# Fitting a minibinder to a short-chain dehydrogenase

A surface that mixes nonpolar side chains, charged groups and exposed loop backbone poses a problem of chemical balance. Burying hydrocarbon releases ordered water, but burying a polar group is costly unless it finds a new partner. The surface studied here belonged to a short-chain dehydrogenase from unclassified Candidatus Micrarchaeota, and the binder was a helical protein of 63 residues.

Target sequence: MDGVVIVTGASRGIGLATAVELARRGLKVVLCSRDAVQAEAAAKTVGNGAIGVAADVSRPEECGKLFDIAEQRFGRVDFLVNNAGTGRAGKLAEAADAEIRDTVATNLEGVIYCCREAARRMNAGAIVNVSSFYGSHAPAGVSVYAATKHAVNALSKSLSQELYPCVKVFVVSPAAVDTRLLREGFGGSGRAQPPERIAEIIAGLLEKWRETDSGTFIDVWKLPG

Starting binder: QRPKTAGDLEEDRRLERVRKVAFREFERKHPEAMELPDDEILHKFHSFAMRNYGAPLVQYMMQ

Co-folded model of the target and the binder:
């Protein structure tokens, strides 16, 4: 692959695995996290000239900074992966104001701000929004988190039509638990799909973005093992 | 985020054991749920886990 990708929330987990896989496939990666030390360490792990940037995506000027840096260093932005997110389980009646604000600001506003920068600056390419099982399911104990992921799904549907044909929008939704094992007597795994599996799915979408319909949703738990 | 400590890893192992026990209880109490598609089973199990075991188990399951 050739081009430049921004990956948010990329110091660990799915974001880091995605950044590593995209760099391995030949992309130039600009990644961020809120912590500068973690972002720099992640960029070293990613390699291929990757740049780590301290950025809080809940702040619109810092989304602008990410795009500025990518343009200054690599001359363009072809892809955006919105992966930054946070969430807590708990009863809503017990949720602190700061916790609620942080969840909404990071999971929803941050996606909006980075998508807005992409819409303003990208002439051709794709956005992948990392959603969740909780983007279509809202069990007890995750109300604010599930609300933000449902909102990301709705935003993505709207933008996929608005930005077409120049910029495509895709959604990748992992499950919190590996559902493949639910029926094998183990009750499933207590962990989400391996980050590397999600990274391969995202990288495959970006590699084939020209052949893929804008507005494609991939619910990872629905895919064969 | 910081690397997991030995204490963090021990807590994860404990919560995984609790999750397995919780799922067996869920399956026993709601055998009809096991006829649903996997994502529906998971949805119902998450709600069961929250109601019967609380936020720490659900937080672990979200990761």
């Amino acid at each position: 692959m050739d081009g430049v990708v921004i990956v948010t929330g990329a110091s660990r987990g799915i974001g880091l695995a995605t950044a590593v896989e995209l760099a391995r496939r030949g992309l130039k990666v600009v990644l961020c996290s809120r912590d500068a030390v973690q972002a720099e360490a992640a960029a070293k792990t990613v390699g291929n000239g990757a740049i780590g940037v301290a950025a809080d995506v809940s702040r619109p000027e810092e989304c602008g900074k990410l795009f500025d840096i990518a343009e200054q260093r690599f001359g363009r932005v072809d892809f955006l992966v919105n992966n930054a997110g946070t969430g807590r389980a708990g009863k809503l009646a017990e949720a602190a104001d700061a916790e609620i604000r942080d969840t909404v600001a990071t999971n929803l506003e941050g996606v909006i701000y980075c998508c807005r920068e992409a819409a303003r600056r990208m002439n051709a390419g794709a956005i992948v929004n990392v959603s969740s099982f909780y983007g279509s399911h809202a069990p007890a104990g995750v109300s604010v988190y599930a609300a933000t992921k449902h909102a990301v799904n709705a935003l993505s549907k709207s933008l996929s039509q608005e930005l077409y044909p120049c910029v495509k929008v895709f959604v990748v939704s992992p499950a919190a638990v590996d559902t493949r094992l639910l029926r094998e007597g183990f009750g499933g795994s207590g962990r989400a799909q391996p980050p590397e599996r999600i990274a391969e799915i995202i990288a495959g979408l970006l590699e084939k973005w020209r052949e893929t319909d804008s507005g494609t949703f991939i619910d990872v738990w629905k895919l064969p093992g | 985020q910081r690397p997991k400590t030995a204490g963090d890893l021990e807590e994860d192992r404990r919560l995984e054991r609790v999750r397995k026990v919780a799922f067996r209880e869920f399956e026993r109490k709601h055998p009809e749920a096991m006829e649903l598609p996997d994502d529906e089973i998971l949805h119902k199990f998450h709600s069961f886990a929250m109601r019967n075991y609380g936020a720490p188990l659900v937080q672990y399951m979200m990761q």

Every structure and every effect on binding described here was computed rather than measured.

In the starting model, binder helix 1 lay along the target's Leu182 and the loop following it. Helix 3 ran past target Phe133, Tyr134 and the loop from His137 to Gly141, while helix 4 met the loop around target Ala89. All mutations were made in the binder, each mutant being built on the best design so far and compared with it.

## 1. p.His46Ile

Consider p.His46Ile, which was predicted to improve binding. In helix 3, His46 had rested against target Tyr134 and Pro139 and formed a hydrogen bond with the tyrosine. Isoleucine gave up that bond but kept both neighbors, suggesting that a nonpolar fit between the two rings was worth more than the polar link. This mutant became the best design so far.

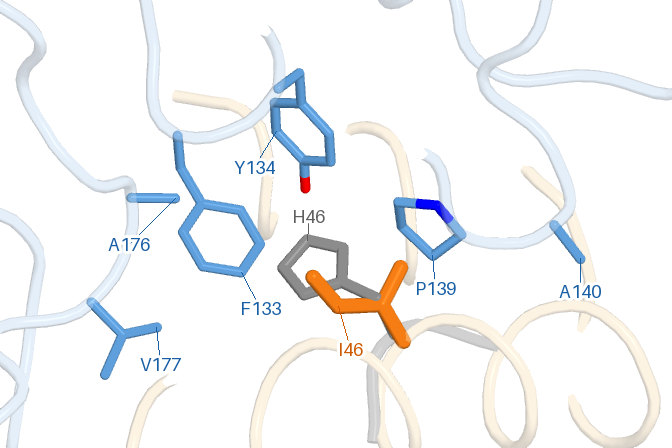
The p.His46Ile mutation near target Phe133, Tyr134 and Pro139, with the old side chain in gray, the new one in orange and target residues in blue. Throughout, dashed lines are the polar contacts of just the one model drawn; a bond that most other predictions lack is treated as absent in the text.

## 2. p.Arg19Gln

When p.Arg19Gln was introduced, predicted binding stayed about the same. Arg19, in helix 1, had donated a hydrogen bond to the backbone of target Gly188, whereas glutamine lay against target Leu182. The arginine's bond thus appeared dispensable, perhaps because the new contact compensated for it. The mutation was not retained.

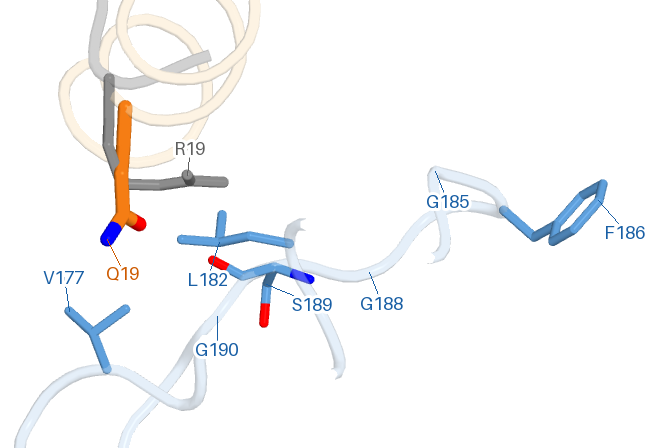
The p.Arg19Gln mutation with target Leu182, Gly188 and Gly190.

## 3. p.Asp39Arg

The mutation p.Asp39Arg was strongly unfavorable for predicted binding. Asp39, in helix 3, had formed a hydrogen bond with target His137. Arginine still touched that histidine and reached target Trp221, but its hydrogen bond went to target Ser136. A long, positively charged donor was probably a poor substitute for a short acceptor beside the histidine ring. Asp39 was kept.

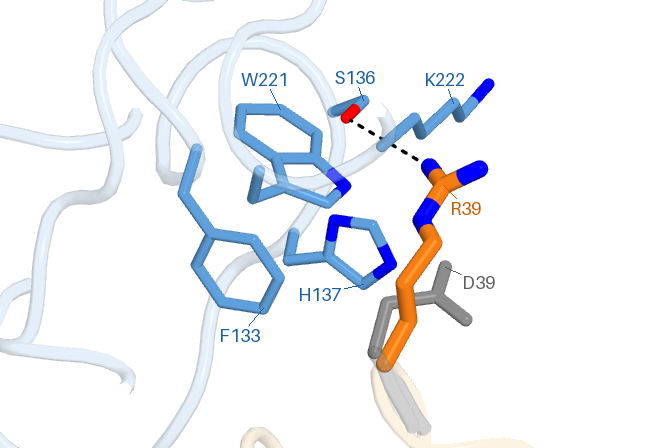
The p.Asp39Arg mutation with target Ser136, His137 and Trp221.

## 4. p.Ile46Ser

Consider p.Ile46Ser, which weakened binding in the model. Isoleucine had bridged target Tyr134 and Pro139, but serine reached only the proline. Being small and polar, it presumably left the tyrosine poorly covered. The best design so far kept Ile46.

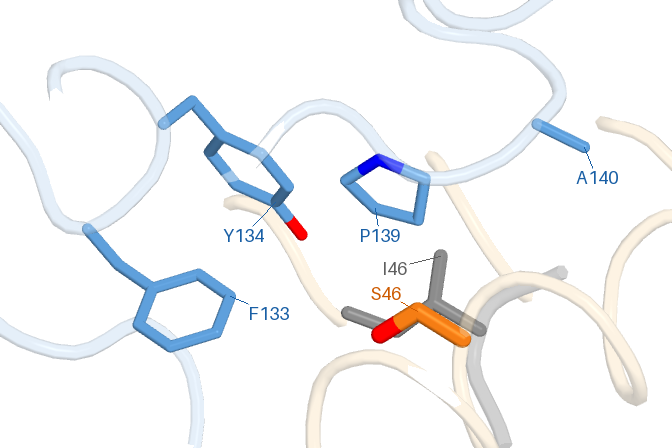
The p.Ile46Ser mutation with target Tyr134 and Pro139.

## 5. p.His43Asn and p.Tyr60Phe

When p.His43Asn and p.Tyr60Phe were introduced together, predicted binding changed little. In helix 3, asparagine touched target His137 and Pro139, just as histidine had. In helix 4, neither tyrosine nor phenylalanine at position 60 made lasting contact with the target. Both positions seemed tolerant of these changes, although opposing effects could have canceled. Neither mutation was carried forward.

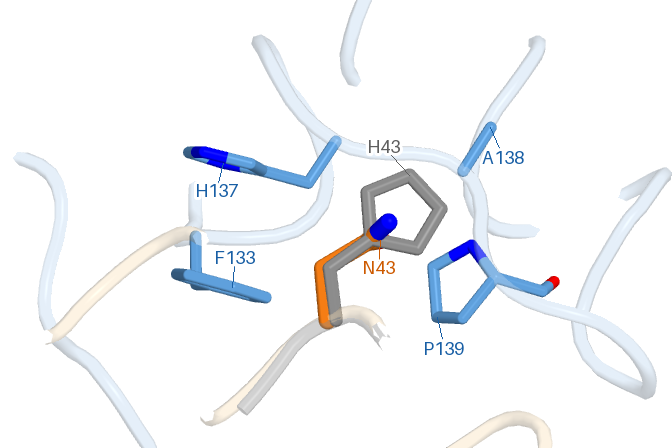
The p.His43Asn mutation with target His137 and Pro139.

## 6. p.Met50Asn

The mutation p.Met50Asn was highly unfavorable for computed binding. From helix 3, Met50 had spanned two target loops, touching Gly90 and Lys91 in one and Ala140 and Gly141 in the other. Asparagine retained only Ala140. Its short, polar side chain apparently could not fill the space between the loops, and the mutant was set aside.

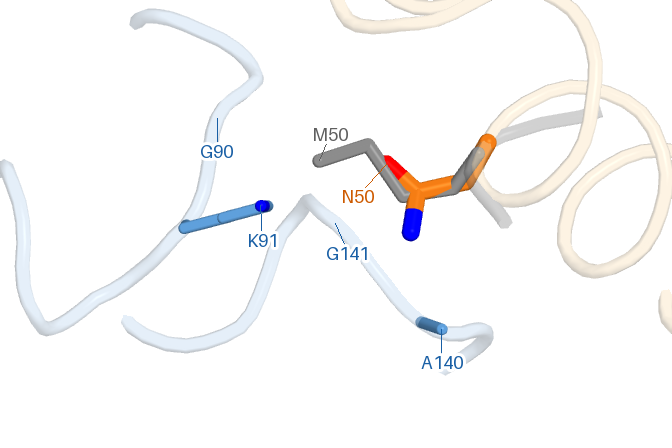
The p.Met50Asn mutation with target Gly90, Lys91, Ala140 and Gly141.

## 7. p.Phe23Asp

Consider p.Phe23Asp, which was predicted to worsen binding. In the model of the best design so far, this helix 1 phenylalanine lay against target Phe186. Aspartate only grazed target Leu181 and Leu182. The likely cost was the exchange of a broad nonpolar ring for a charge with no partner among these hydrophobic residues. Phe23 stayed.

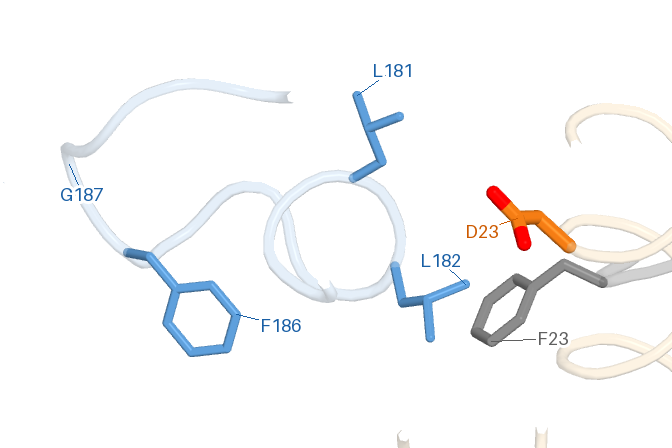
The p.Phe23Asp mutation with target Leu181, Leu182 and Phe186.

## 8. p.Met50Arg

When p.Met50Arg was introduced, predicted binding fell sharply. The mutant could not be placed reliably on the target, so no new contacts could be assigned. Arginine had the length that asparagine lacked, but in methionine's place it would have brought a positive charge between the loops and near target Lys91. That mismatch was a plausible cause, and the mutation was discarded.

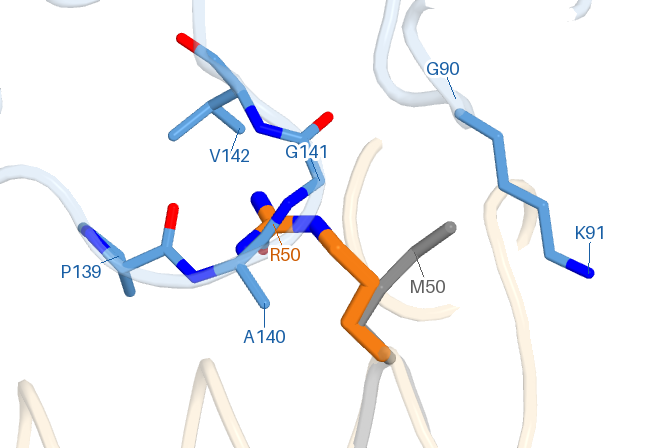
The p.Met50Arg mutant laid onto the earlier design's pose, with target Gly90, Lys91, Ala140 and Gly141.

## 9. p.Met50Phe

The mutation p.Met50Phe was favorable for predicted binding. Phenylalanine touched the same target residues as methionine: Gly90, Lys91, Ala140 and Gly141. Because glycine leaves the backbone accessible, a flat, relatively rigid ring may have covered these loops better than a flexible chain did. Taken with the asparagine and arginine mutants, this pointed to a preference for nonpolar bulk. Phe50 joined Ile46 in the best design so far.

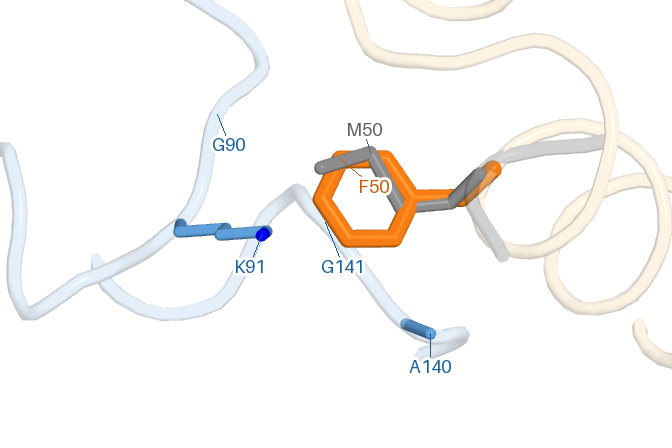
The p.Met50Phe mutation with target Gly90, Lys91, Ala140 and Gly141.

## 10. p.Ile46Phe

Consider p.Ile46Phe, which lowered predicted affinity. Isoleucine by then touched target Phe133 as well as Tyr134 and Pro139. Phenylalanine lost Phe133 but reached target Ala176 and Val177, so the extra reach brought no net gain. Since histidine and serine had also fared worse than isoleucine, the site seemed to favor a branched aliphatic group of medium size. Ile46 was retained.

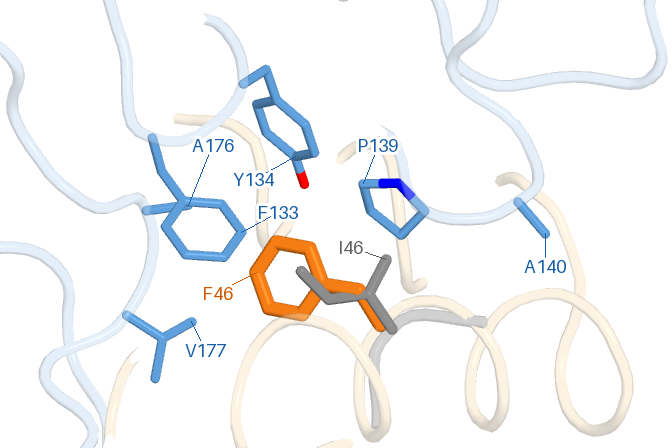
The p.Ile46Phe mutation with target Phe133, Tyr134, Pro139, Ala176 and Val177.

## 11. p.Arg19Met and p.Gln63Phe

When p.Arg19Met and p.Gln63Phe were introduced together, predicted binding improved. In the preceding model, Arg19 had lain against target Gly190; methionine kept that contact and added the nonpolar Val177 and Leu182. At the binder's C terminus, Gln63 had only brushed target Ala176 and Ala192. Phenylalanine settled against target Thr86, Gly87 and Tyr145, and residue 63 gained a backbone-mediated hydrogen bond with target Arg191.

Elsewhere, binder Lys20 gained a hydrogen bond to the backbone of target Gly188, while binder Leu36 lost its bond to target Arg183. Either mutation could have helped by burying nonpolar surface, but neither was tested alone. Both entered the best design so far.

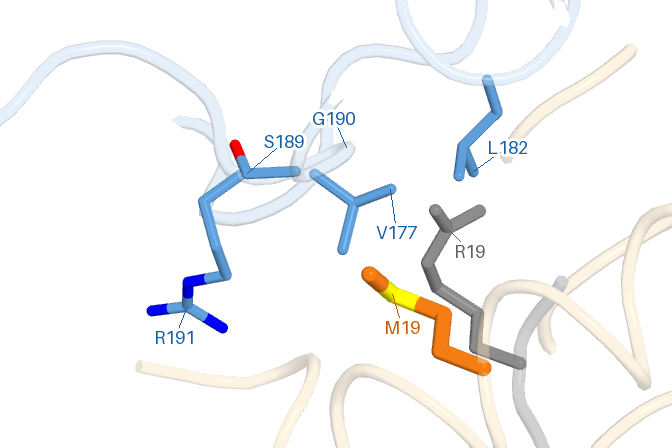
The p.Arg19Met mutation with target Val177, Leu182 and Gly190.

## 12. p.Met62Trp

The mutation p.Met62Trp was unfavorable for modeled binding. Met62, in helix 4, had nestled among target Gly87, Ala89, Tyr134, Val142 and Tyr145. Tryptophan kept these neighbors and added target Arg88, but binder Gln1 lost its hydrogen bond to the backbone of target Gly85, and binder Ile41 parted from target Arg183. The bulky indole may have shifted the binder by crowding an already filled pocket. Met62 was kept.

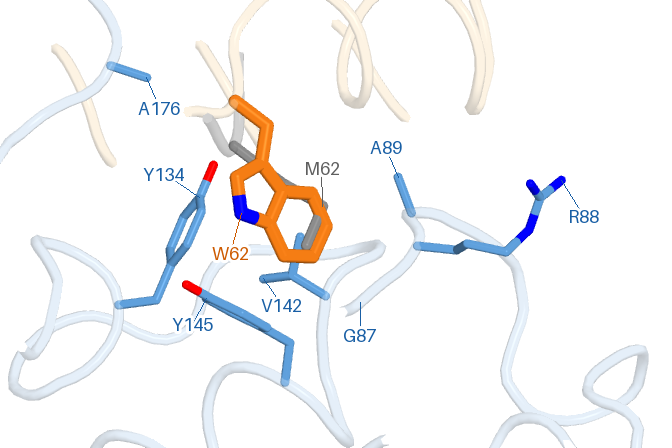
The p.Met62Trp mutation with target Gly87, Arg88, Ala89, Tyr134, Val142 and Tyr145.

## 13. p.Arg24Leu

Consider p.Arg24Leu, which left predicted binding essentially unchanged. Arg24, in helix 1, had only skimmed target Leu182, Arg183 and Gly185. Leucine made a nonpolar contact with target Phe186, as did binder Lys20 in this mutant. The contacts did not explain why these additions brought no benefit, and the mutation was not adopted.

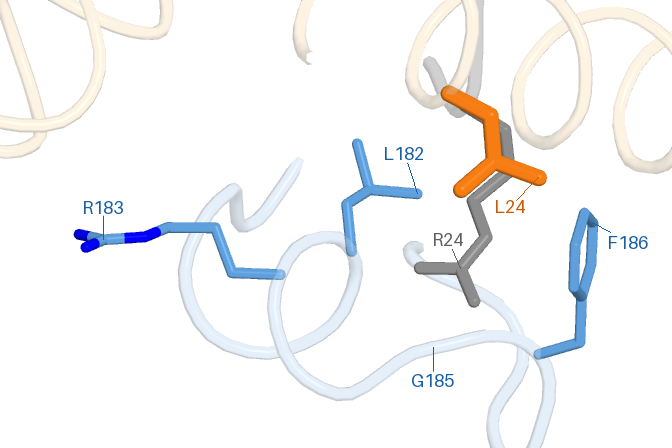
The p.Arg24Leu mutation with target Leu182, Arg183, Gly185 and Phe186.

## 14. p.Phe23Tyr

When p.Phe23Tyr was introduced, computed binding remained much the same. Phe23 by then lay against target Thr179, Leu182 and Arg183, and tyrosine did likewise, although binder Met34 and Ile41 lost their contacts with that arginine. Set beside the aspartate mutant, this suggested that the ring mattered and that an added hydroxyl was merely tolerated. Phe23 remained.

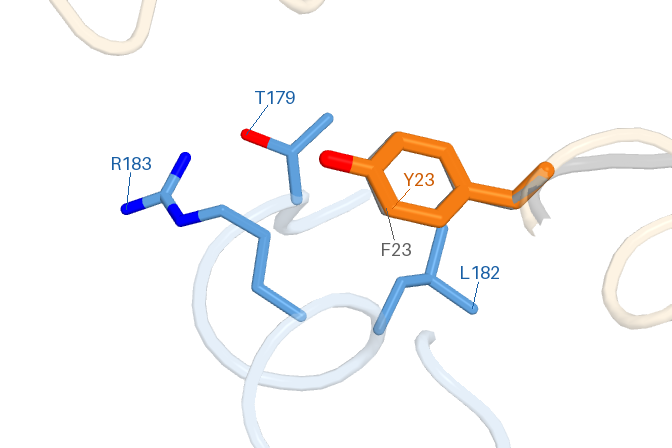
The p.Phe23Tyr mutation with target Thr179, Leu182 and Arg183.

## 15. p.Asp39Tyr and p.His43Phe

The pair p.Asp39Tyr and p.His43Phe was unfavorable for predicted binding. Tyr39 lay against target Trp221 and lacked the aspartate's hydrogen bond to target His137. Phe43 kept the histidine's contacts with target His137 and Pro139 and added Ala138. Loss of the same hydrogen bond had accompanied the decline with p.Asp39Arg, making position 39 a reasonable suspect, but the two effects could not be separated. Neither mutation was retained.

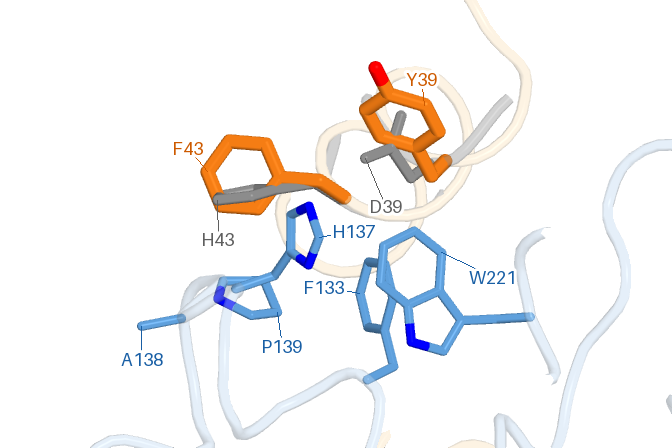
The p.Asp39Tyr and p.His43Phe mutations with target His137, Ala138, Pro139 and Trp221.

## The final design

The best design overall was mutant 11, which carried p.Arg19Met, p.His46Ile, p.Met50Phe and p.Gln63Phe. It was predicted to bind far better than the starting binder, and its interface was modeled with confidence.

Final binder: QRPKTAGDLEEDRRLERVMKVAFREFERKHPEAMELPDDEILHKFISFAFRNYGAPLVQYMMF

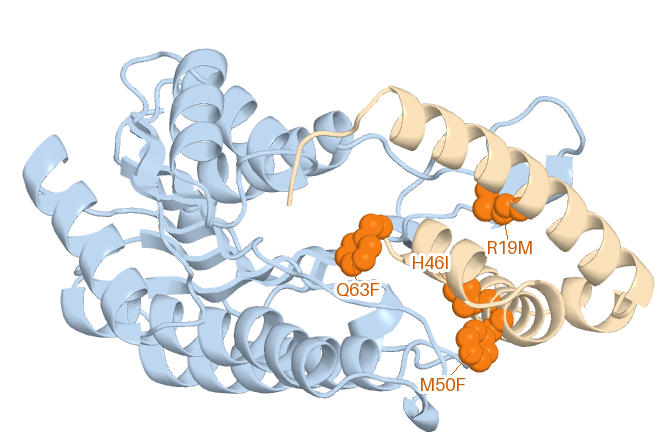
The final complex, with the target in pale blue, the binder in pale orange and the side chains that differ from the start as orange spheres.

## What the predictions favored at this site

The predictions favored nonpolar side chains matched in shape to their surroundings. Binder position 46 did best with isoleucine against target Phe133, Tyr134 and Pro139, and position 50 with phenylalanine across the Gly90 and Ala140 loops. Position 62 preferred methionine to tryptophan beside target Tyr145, while position 23 accepted either phenylalanine or tyrosine near target Leu182. Met19 and Phe63 were favored as a pair.

Among polar contacts, the hydrogen bond from binder Asp39 to target His137 appeared worth preserving. The final model also held salt bridges from binder Asp38 to target Arg180 and Arg183, and hydrogen bonds from binder Ser47 and Gln59 to target loop backbone, although these positions were never varied.

The predictions argued against the polar or charged replacements tried at binder positions 23, 46 and 50 that removed their nonpolar character, against arginine at 39, and against larger aromatic side chains at 46 and 62. Added bulk was favored only where the target's shape seemed to accommodate it.